Changing a nanobody against a DUF5615 domain-containing protein

Target, a DUF5615 domain-containing protein from Flavobacteriaceae: MKLLLDENLPKKLKYRFPSTFNLITVPELEWGGVKNGDLLKKMNDENLKVLISIDKSFNHQQNLITHSVCLIVLKAKDNRYETLLKFMPKLLSVLNNALDPGVILIEQ

Starting nanobody (VHH), numbered sequentially rather than by an antibody scheme: DVQLQESGGGLVQAGGSLRLSCAASGSISDFFEMGWWRQAPGKEREFVARIFILGIKELADSVKGRFTISIDSAENTLALQMNRLKPEDTAVYYCFAVDWDFYWGQGTQVTVSS

A model of the two together, with the target as the first chain:
């Protein structure tokens, strides 16, 4: 399963995922600085279905459905690796299920 | 705050077997990832095996088919069964576990003689 890590998430977080997930970062795609609406379009063009972020752009729900993207939002206080590690148990549990387009909010 | 303690290392002839154990001071079910790295003298640490919550297991190519990783919830331990050992498996083996933090054990020596 391909997963896109949003630009502001630490790259080393990808090492905490099983290899059954193909984690890609926004910088690896050279999509740095792309705004959320344009990001969803690029994801659809590249057949990327899942975005992991701390950005709470919930007013974009219809765009997620239109571009067939599941946005997983980690309700974190900051983007530090140590902070995001705390979300890994719930995040991995969510990823073990079928993911529909739309927003999934994960709280610590 | 979490303590990990390896045991089961030792000297064994090539082709032999060893079983490593890693005991945790807290509940082992609290970790989403546990595993083993090893370090031979003068080399960097090398990934050996890991097990994730929900049972996903991953092994390094160099040990696939020979090593098995498991969790014994009743004993609150992580285990590494090492079969058909080779001299190149000689290393200090470190247990690791991950929850909101990353923890390492003290290491246990495995020596495989030819």
């Amino acid at each position: 399963m391909k997963l896109l890590l949003d630009e502001n998430l630490p790259k080393k977080l990808k090492y905490r995922f099983p290899s059954t997930f193909n984690l890609i970062t926004v910088p690896e795609l050279e999509w740095g600085g792309v705004k959320n609406g344009d990001l969803l379009k690029k994801m659809n063009d590249e057949n990327l279905k899942v975005l992991i972020s701390i950005d709470k752009s919930f007013n974009h729900q219809q765009n997620l459905i239109t571009h067939s993207v599941c946005l997983i939002v980690l309700k974190a206080k900051d983007n530090r690796y140590e902070t995001l590690l705390k979300f890994m148990p719930k995040l991995l549990s969510v990823l073990n299920n079928a993911l529909d387009p739309g927003v999934i909010l994960i709280e610590q | 705050d979490v303590q990990l303690q390896e045991s089961g290392g030792g000297l064994v002839q090539a082709g032999g077997s060893l079983r490593l154990s890693c005991a945790a001071s807290g509940s082992i079910s609290d970790f989403f990832e546990m595993g083993w790295w090893r370090q031979a003298p003068g080399k960097e640490r090398e990934f050996v095996a890991r097990i994730f919550i929900l049972g996903i297991k991953e092994l390094a190519d160099s040990v696939k088919g020979r090593f098995t990783i498991s969790i014994d919830s009743a004993e609150n331990t992580l285990a590494l069964q090492m079969n058909r050992l080779k001299p190149e498996d000689t290393a200090v083996y470190y247990c690791f576990a991950v929850d909101w933090d990353f923890y390492w054990g003290q290491g246990t020596q495995v020596t495989v003689s030819s």

Nothing here is measured: every structure and every effect on binding comes from a predictive model.

1. The first mutant carries Arg50→Ser and Ile56→Leu, both in the nanobody's CDR2. Its parent, the best design so far, is the starting sequence, which the model cannot place reliably on the target, so neither old residue has assignable contacts. The pair is predicted to be damaging. The mutant also lacks a reliable placement, leaving no contacts to explain the result, and the parent is kept.

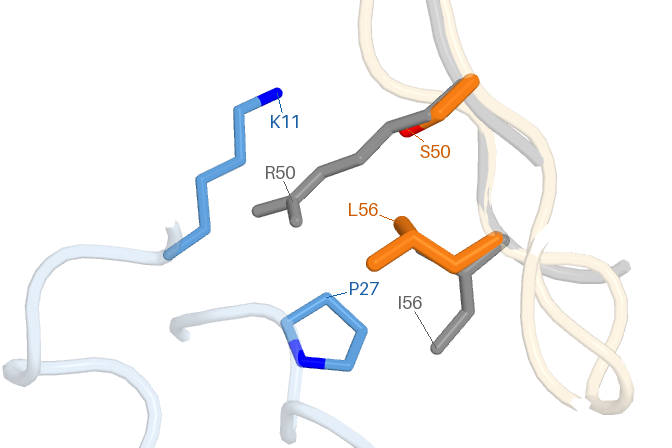
Arg50→Ser and Ile56→Leu near target Lys11 and Pro27, with the old binder laid onto the new pose (in close-ups, old side chains are gray, new ones orange and target residues blue). Only one of the repeated predictions is pictured each time, with dashes for its possible hydrogen bonds; only those that persist from model to model count as bonds in the text.

2. Glu58→Thr in CDR2 and Asp99→Ile in CDR3 remove two negative charges from the nanobody, neither with a known partner. Computed binding goes down. The binding mode remains undefined, and both changes are dropped.

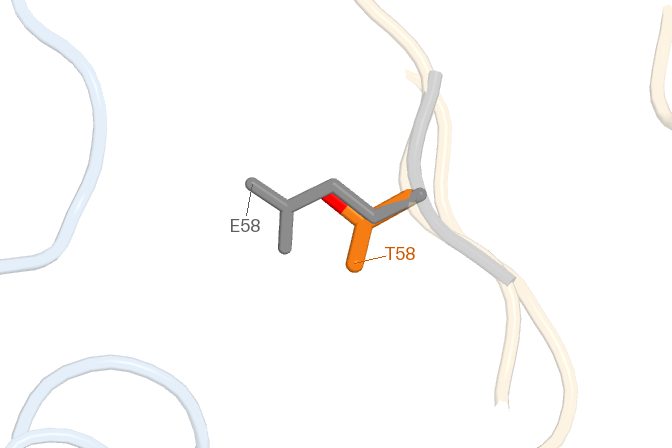
Glu58→Thr, with the old binder laid onto the new pose and no target residue close enough to draw.

3. Phe32→Tyr adds a hydroxyl to a CDR1 ring, while Val98→Ala shortens a CDR3 side chain. The parent's contacts at both positions are unknown. This mutant is less likely to bind, by the model. It finds no dependable position on the target, and the loss cannot be assigned to either change.

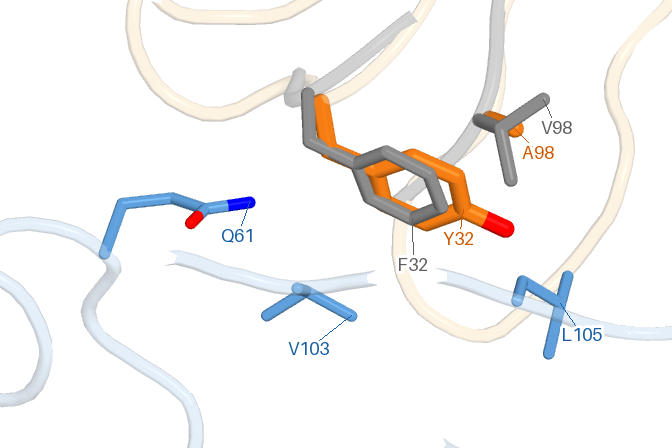
Phe32→Tyr and Val98→Ala near target Gln61, Val103 and Leu105, with the old binder laid onto the new pose.

4. Next come Glu58→Ser in CDR2 and Trp100→Tyr in CDR3, again at positions without established contacts. The modelled interaction gets weaker. Exchanging an acid for a small alcohol and one aromatic ring for another leaves the docking uncertain, so the starting design remains the parent.

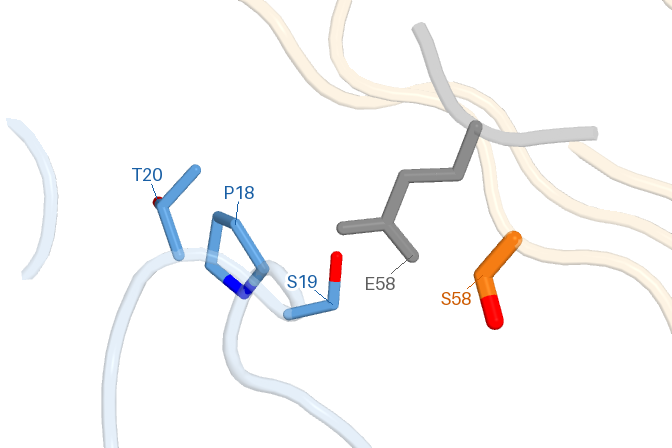
Glu58→Ser beside target Pro18, Ser19 and Thr20.

5. Phe32→Tyr returns, now with Leu54→Gly, which removes a CDR2 side chain. What the old residues touch is unresolved. Together the changes are predicted to diminish binding, and no trustworthy complex emerges. Both mutants containing Tyr32 so far carry a second change, so its own effect is still unknown.

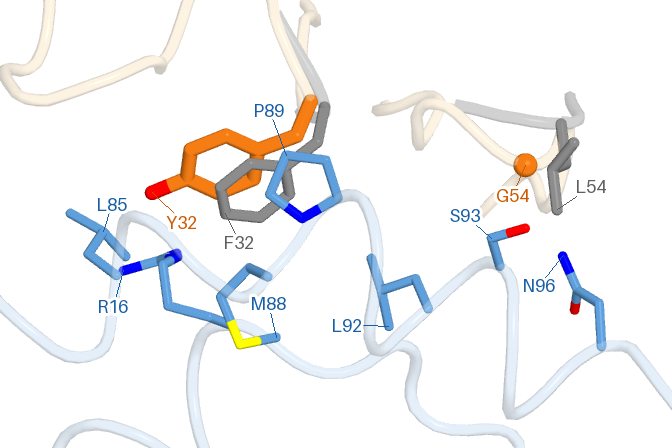
Phe32→Tyr and Leu54→Gly with target Arg16, Leu85, Met88, Pro89, Leu92, Ser93 and Asn96.

6. Phe52→Leu takes an aromatic ring out of CDR2, and Asp99→Trp puts one into CDR3. Neither old residue has a defined partner. The model rates this mutant less likely to bind than the parent. With no settled interface, the cause stays open.

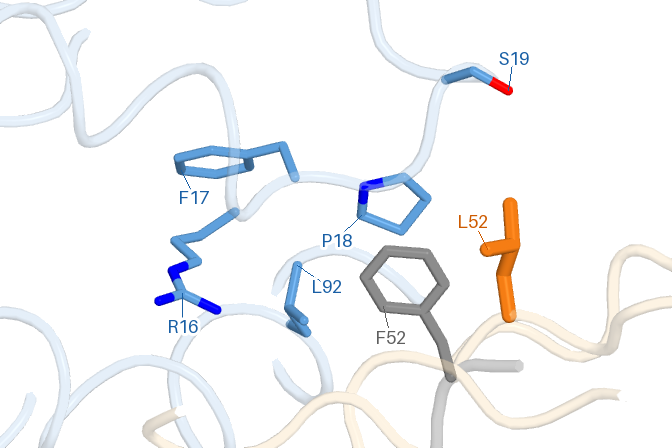
Phe52→Leu beside target Arg16, Phe17, Pro18, Ser19 and Leu92.

7. Phe52→Tyr and Leu54→Thr each bring a hydroxyl to a hydrophobic CDR2 position whose contacts are undetermined. Computed binding falls. The more polar loop gives no clear binding mode, and neither change is retained.

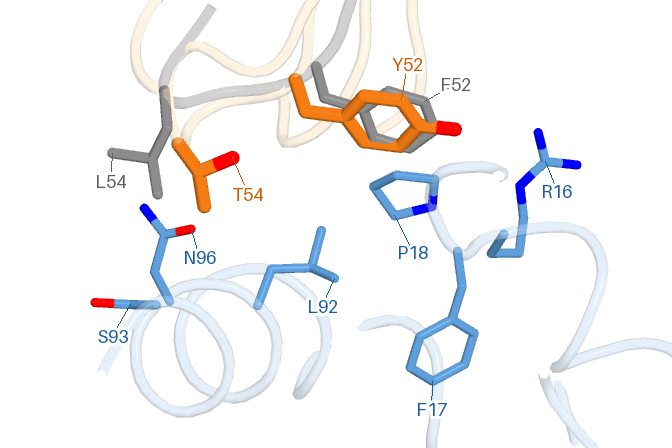
Phe52→Tyr and Leu54→Thr with target Arg16, Phe17, Pro18, Leu92, Ser93 and Asn96.

8. Phe32→Gln, made alone, replaces the CDR1 ring, still without known contacts, with a flexible polar amide. The change is predicted to be damaging. Here the loss belongs to one position, although the placement is too uncertain to say why it occurs.

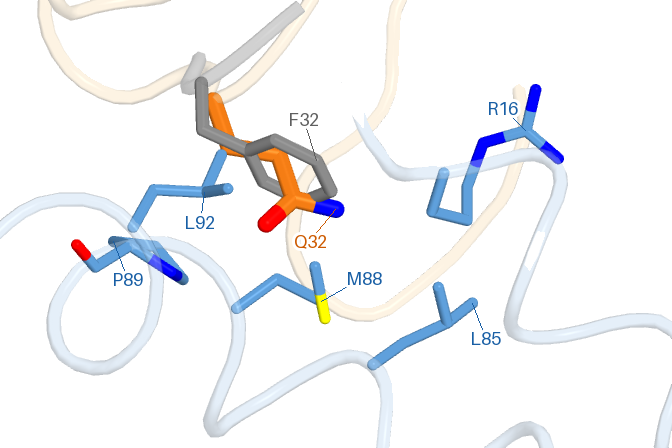
Phe32→Gln beside target Arg16, Leu85, Met88, Pro89 and Leu92.

9. Phe32→Trp enlarges that same ring in the same unplaced parent. The modelled interaction weakens, and the complex stays unresolved. Aromatic character alone is evidently not enough here.

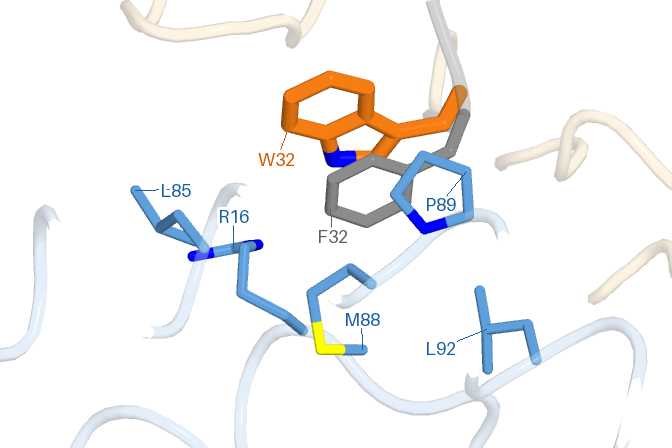
Phe32→Trp with target Arg16, Leu85, Met88, Pro89 and Leu92.

10. Phe32→Met keeps the position hydrophobic but trades the ring for a flexible chain. Computed binding goes down, again without a credible docking. In this parent, phenylalanine outranks glutamine, tryptophan and methionine, which may reflect a preference for its size and shape.

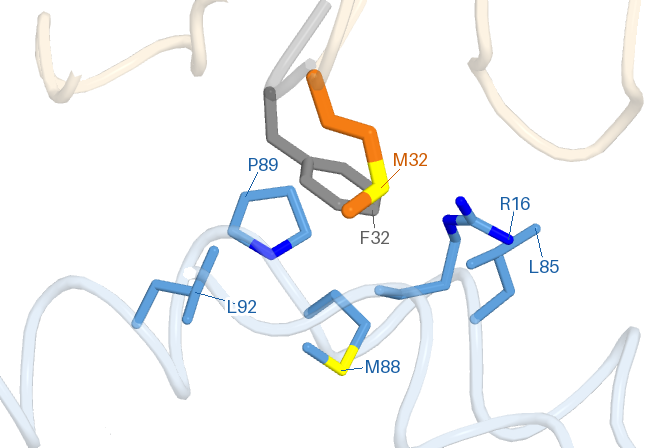
Phe32→Met near target Arg16, Leu85, Met88, Pro89 and Leu92.

11. Glu58→Asp shortens a CDR2 acid by one methylene, and Phe102→Glu replaces a CDR3 ring with a negative charge. Neither old residue has assignable contacts. The pair is predicted to boost binding, and the mutant becomes the parent. The model now places the nanobody with confidence. Its Asp58 lies against target Pro18 and Ser19, hydrogen bonding to the serine's side chain and backbone. Its Glu102 forms a salt bridge with target Arg16 and a hydrogen bond with target Tyr81. A short carboxylate suits the polar groups of a loop, and an acid complements arginine as phenylalanine cannot. These interactions probably fix the orientation, though the share due to each change is unknown.

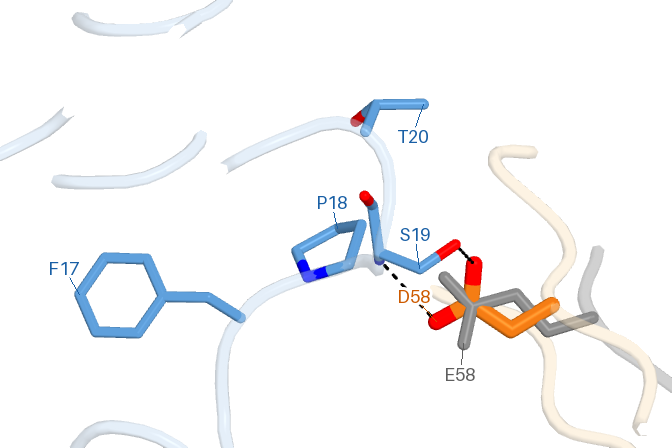
Glu58→Asp beside target Phe17, Pro18, Ser19 and Thr20.

12. This mutant combines Arg50→Tyr and Asp58→Gly in CDR2. In the parent, Arg50 hydrogen bonds to the backbone of target Tyr15 and Phe17, despite lying near the like charge of target Arg16. The nanobody's Asp58 engages target Pro18 and Ser19. The modelled interaction gets much weaker, and the defined binding mode disappears. Both changes remove side chains that hydrogen bond to the same stretch of the target, so either could be responsible.

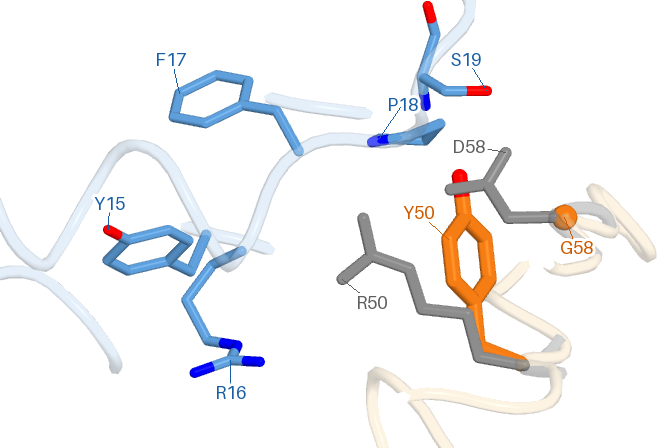
Arg50→Tyr and Asp58→Gly with target Tyr15 through Ser19, the mutant laid onto the earlier design's pose.

13. Arg50→Tyr is now made alone, replacing the side chain that bonds to the backbone of target Tyr15 and Phe17 while Asp58 stays. The mutant is far less likely to bind, by the model, and cannot be placed reliably. This change is therefore sufficient for a large loss, and the effect of Gly58 remains unknown. Arginine's long reach and multiple donors suit backbone carbonyls, and those bonds apparently outweigh any repulsion from target Arg16. The parent keeps Arg50.

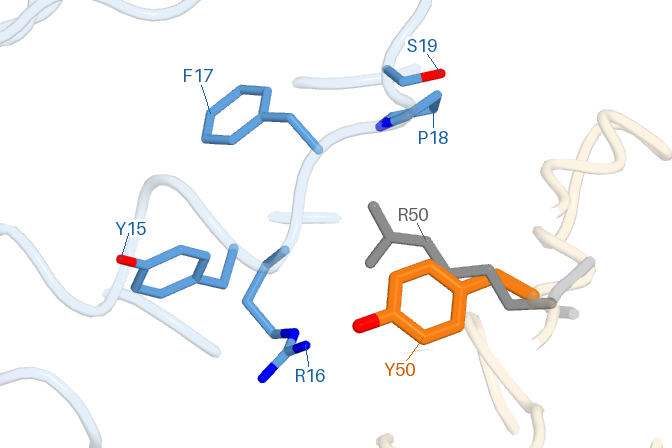
Arg50→Tyr beside target Tyr15, Arg16, Phe17, Pro18 and Ser19.

14. Trp100→Ser replaces a bulky CDR3 residue that rests against target Lys86. Computed binding goes up sharply, and this mutant is the new parent. Ser100 touches the same lysine, so the contacts do not explain the gain. Possibly a small polar residue is easier to accommodate beside the charged side chain, or lets the loop settle more comfortably.

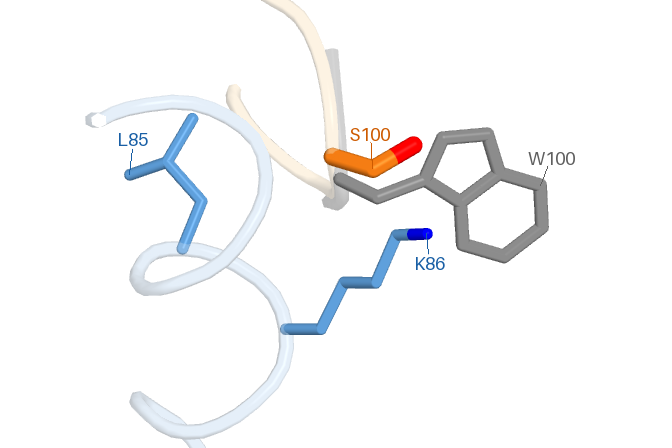
Trp100→Ser beside target Leu85 and Lys86.

15. Phe96→Tyr and Ser100→Met both lie in CDR3. In the parent, Phe96 grazes target Arg16 and Ser100 contacts target Lys86. The combination is predicted to diminish binding and is not kept. Met100 still meets the lysine, but Tyr96 has no consistent contact with the target, and the nanobody's Phe32 loses its contact with target Leu85. A cost for bulk at position 100 would agree with the previous mutant, but the added hydroxyl at position 96 could equally be the cause.

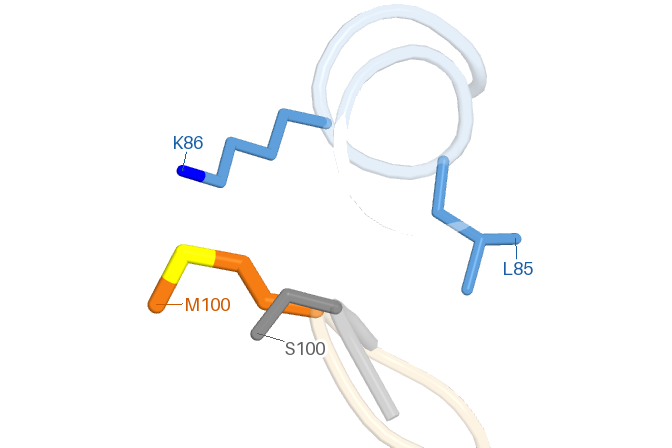
Ser100→Met beside target Leu85 and Lys86.

16. Phe52→Val in CDR2 is paired with Asp99→Tyr in CDR3. The parent's Phe52 lies across target Arg16, Phe17 and Pro18, whereas its Asp99 only brushes target Leu85. The pair is predicted to be severely damaging, and the model no longer settles on a complex. Valine probably cannot cover the surface that the flat ring covers, and tyrosine may crowd position 99. The two effects are not separated.

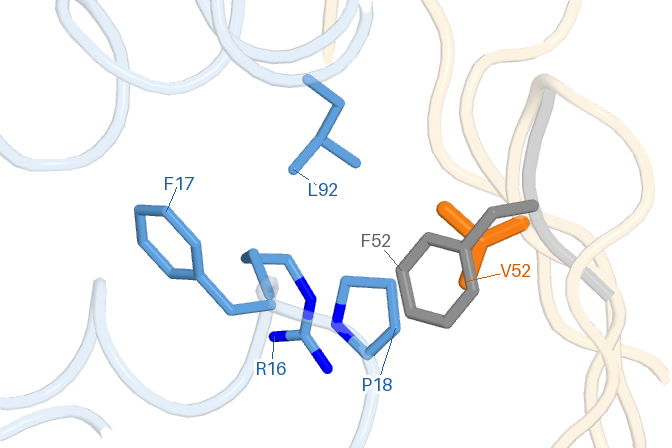
Phe52→Val with target Arg16, Phe17, Pro18 and Leu92.

17. Phe32→Glu in CDR1 accompanies Asp99→Trp in CDR3. The parent's Phe32 nestles against target Arg16, Leu85, Met88 and Pro89, and its Asp99 makes only slight contact with that leucine. Computed binding drops steeply, with no dependable placement left. Although target Arg16 offers a positive charge, the rest of this patch is nonpolar and would probably bury a carboxylate poorly. The large ring at position 99 may also contribute, so the parent stays unchanged.

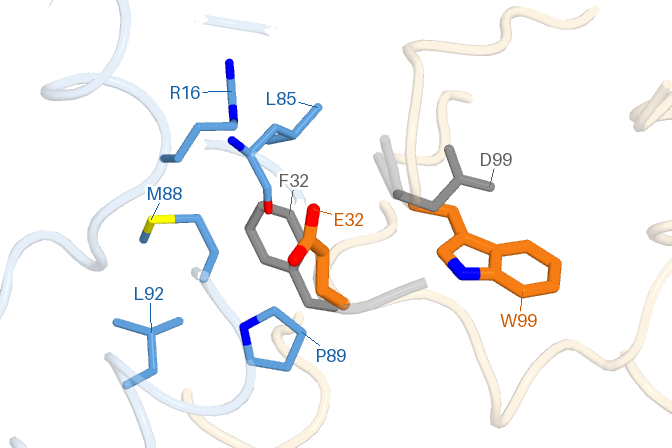
Phe32→Glu and Asp99→Trp with target Arg16, Leu85, Met88, Pro89 and Leu92.

18. Phe32→Tyr is combined with Asp99→Ser. As before, the parent's Phe32 contacts target Arg16, Leu85, Met88 and Pro89, and its Asp99 skims Leu85. These changes are predicted to be advantageous and are carried forward. Tyr32 hydrogen bonds to the backbone of target Arg16, still packs against that residue, Met88 and Pro89, and reaches Leu92 in place of Leu85. The nanobody's Ile53 and Ile56 also gain contact with target Leu92, while Ser99 remains marginal. Tyrosine plausibly helps by keeping the ring and adding a donor, but removing the charge at position 99 may matter too. Tyr32 also appears in mutants 3 and 5, which lose ground, so any benefit seems to depend on the surrounding sequence.

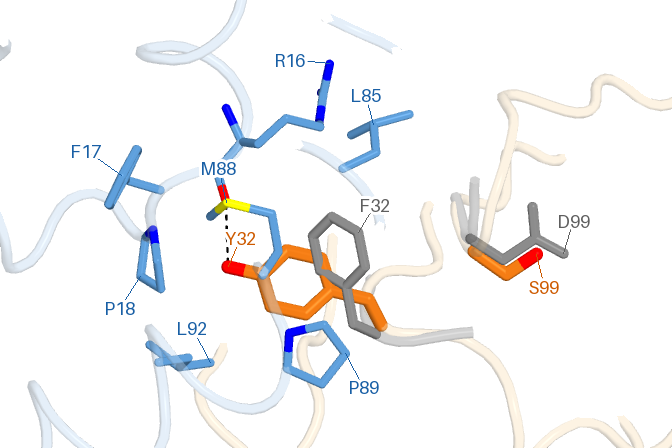
Phe32→Tyr and Asp99→Ser with target Arg16, Phe17, Pro18, Leu85, Met88, Pro89 and Leu92.

Mutant 18 is the best design overall. It carries Phe32→Tyr, Glu58→Asp, Asp99→Ser, Trp100→Ser and Phe102→Glu, has a confidently modelled interface, and is predicted to be far more likely to bind than the starting nanobody.

Final sequence: DVQLQESGGGLVQAGGSLRLSCAASGSISDFYEMGWWRQAPGKEREFVARIFILGIKDLADSVKGRFTISIDSAENTLALQMNRLKPEDTAVYYCFAVSSDEYWGQGTQVTVSS

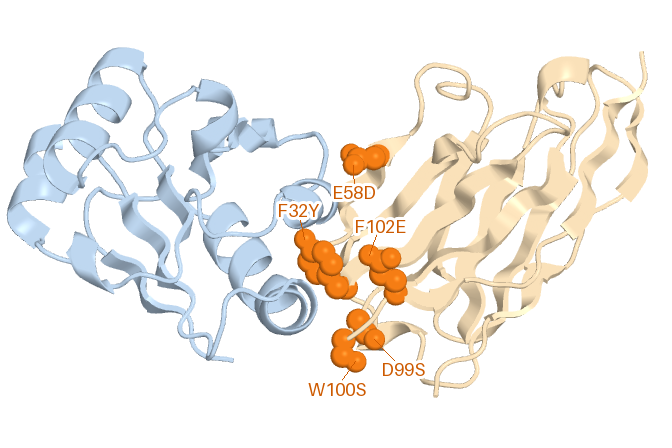
The whole final complex, with the target pale blue, the binder pale orange and the side chains that differ from the start shown as orange spheres.

On this target, the predictions favor a binder organized around target Arg16. The nanobody's Glu33 and Glu102 form salt bridges with it, and Tyr32, Phe52, Phe96 and Val98 pack against it. The acid at binder position 102 also pairs with target Lys12 and hydrogen bonds to target Tyr81. Along the target's Tyr15 to Ser19 stretch, the model favors arginine at binder position 50 to bond with the backbone, phenylalanine at 52 to cover Phe17 and Pro18, and aspartate at 58 to engage Ser19.

The target's helical patch of Leu85, Met88, Pro89 and Leu92 is met by largely nonpolar side chains: the binder's Tyr32, Ile53, Leu54, Ile56 and Val98. At binder positions 99 and 100, beside target Leu85 and Lys86, the predictions favor small polar residues, most clearly serine at 100.

The clearest changes to avoid are replacing the binder's Arg50 with tyrosine and restoring tryptophan at 100. Glutamine, tryptophan and methionine at 32 also fare poorly, though only in a parent without a defined interface. An acid at 32, a smaller residue at 52 and bulk at 99 are disfavored with less certainty, because each appears only alongside another change.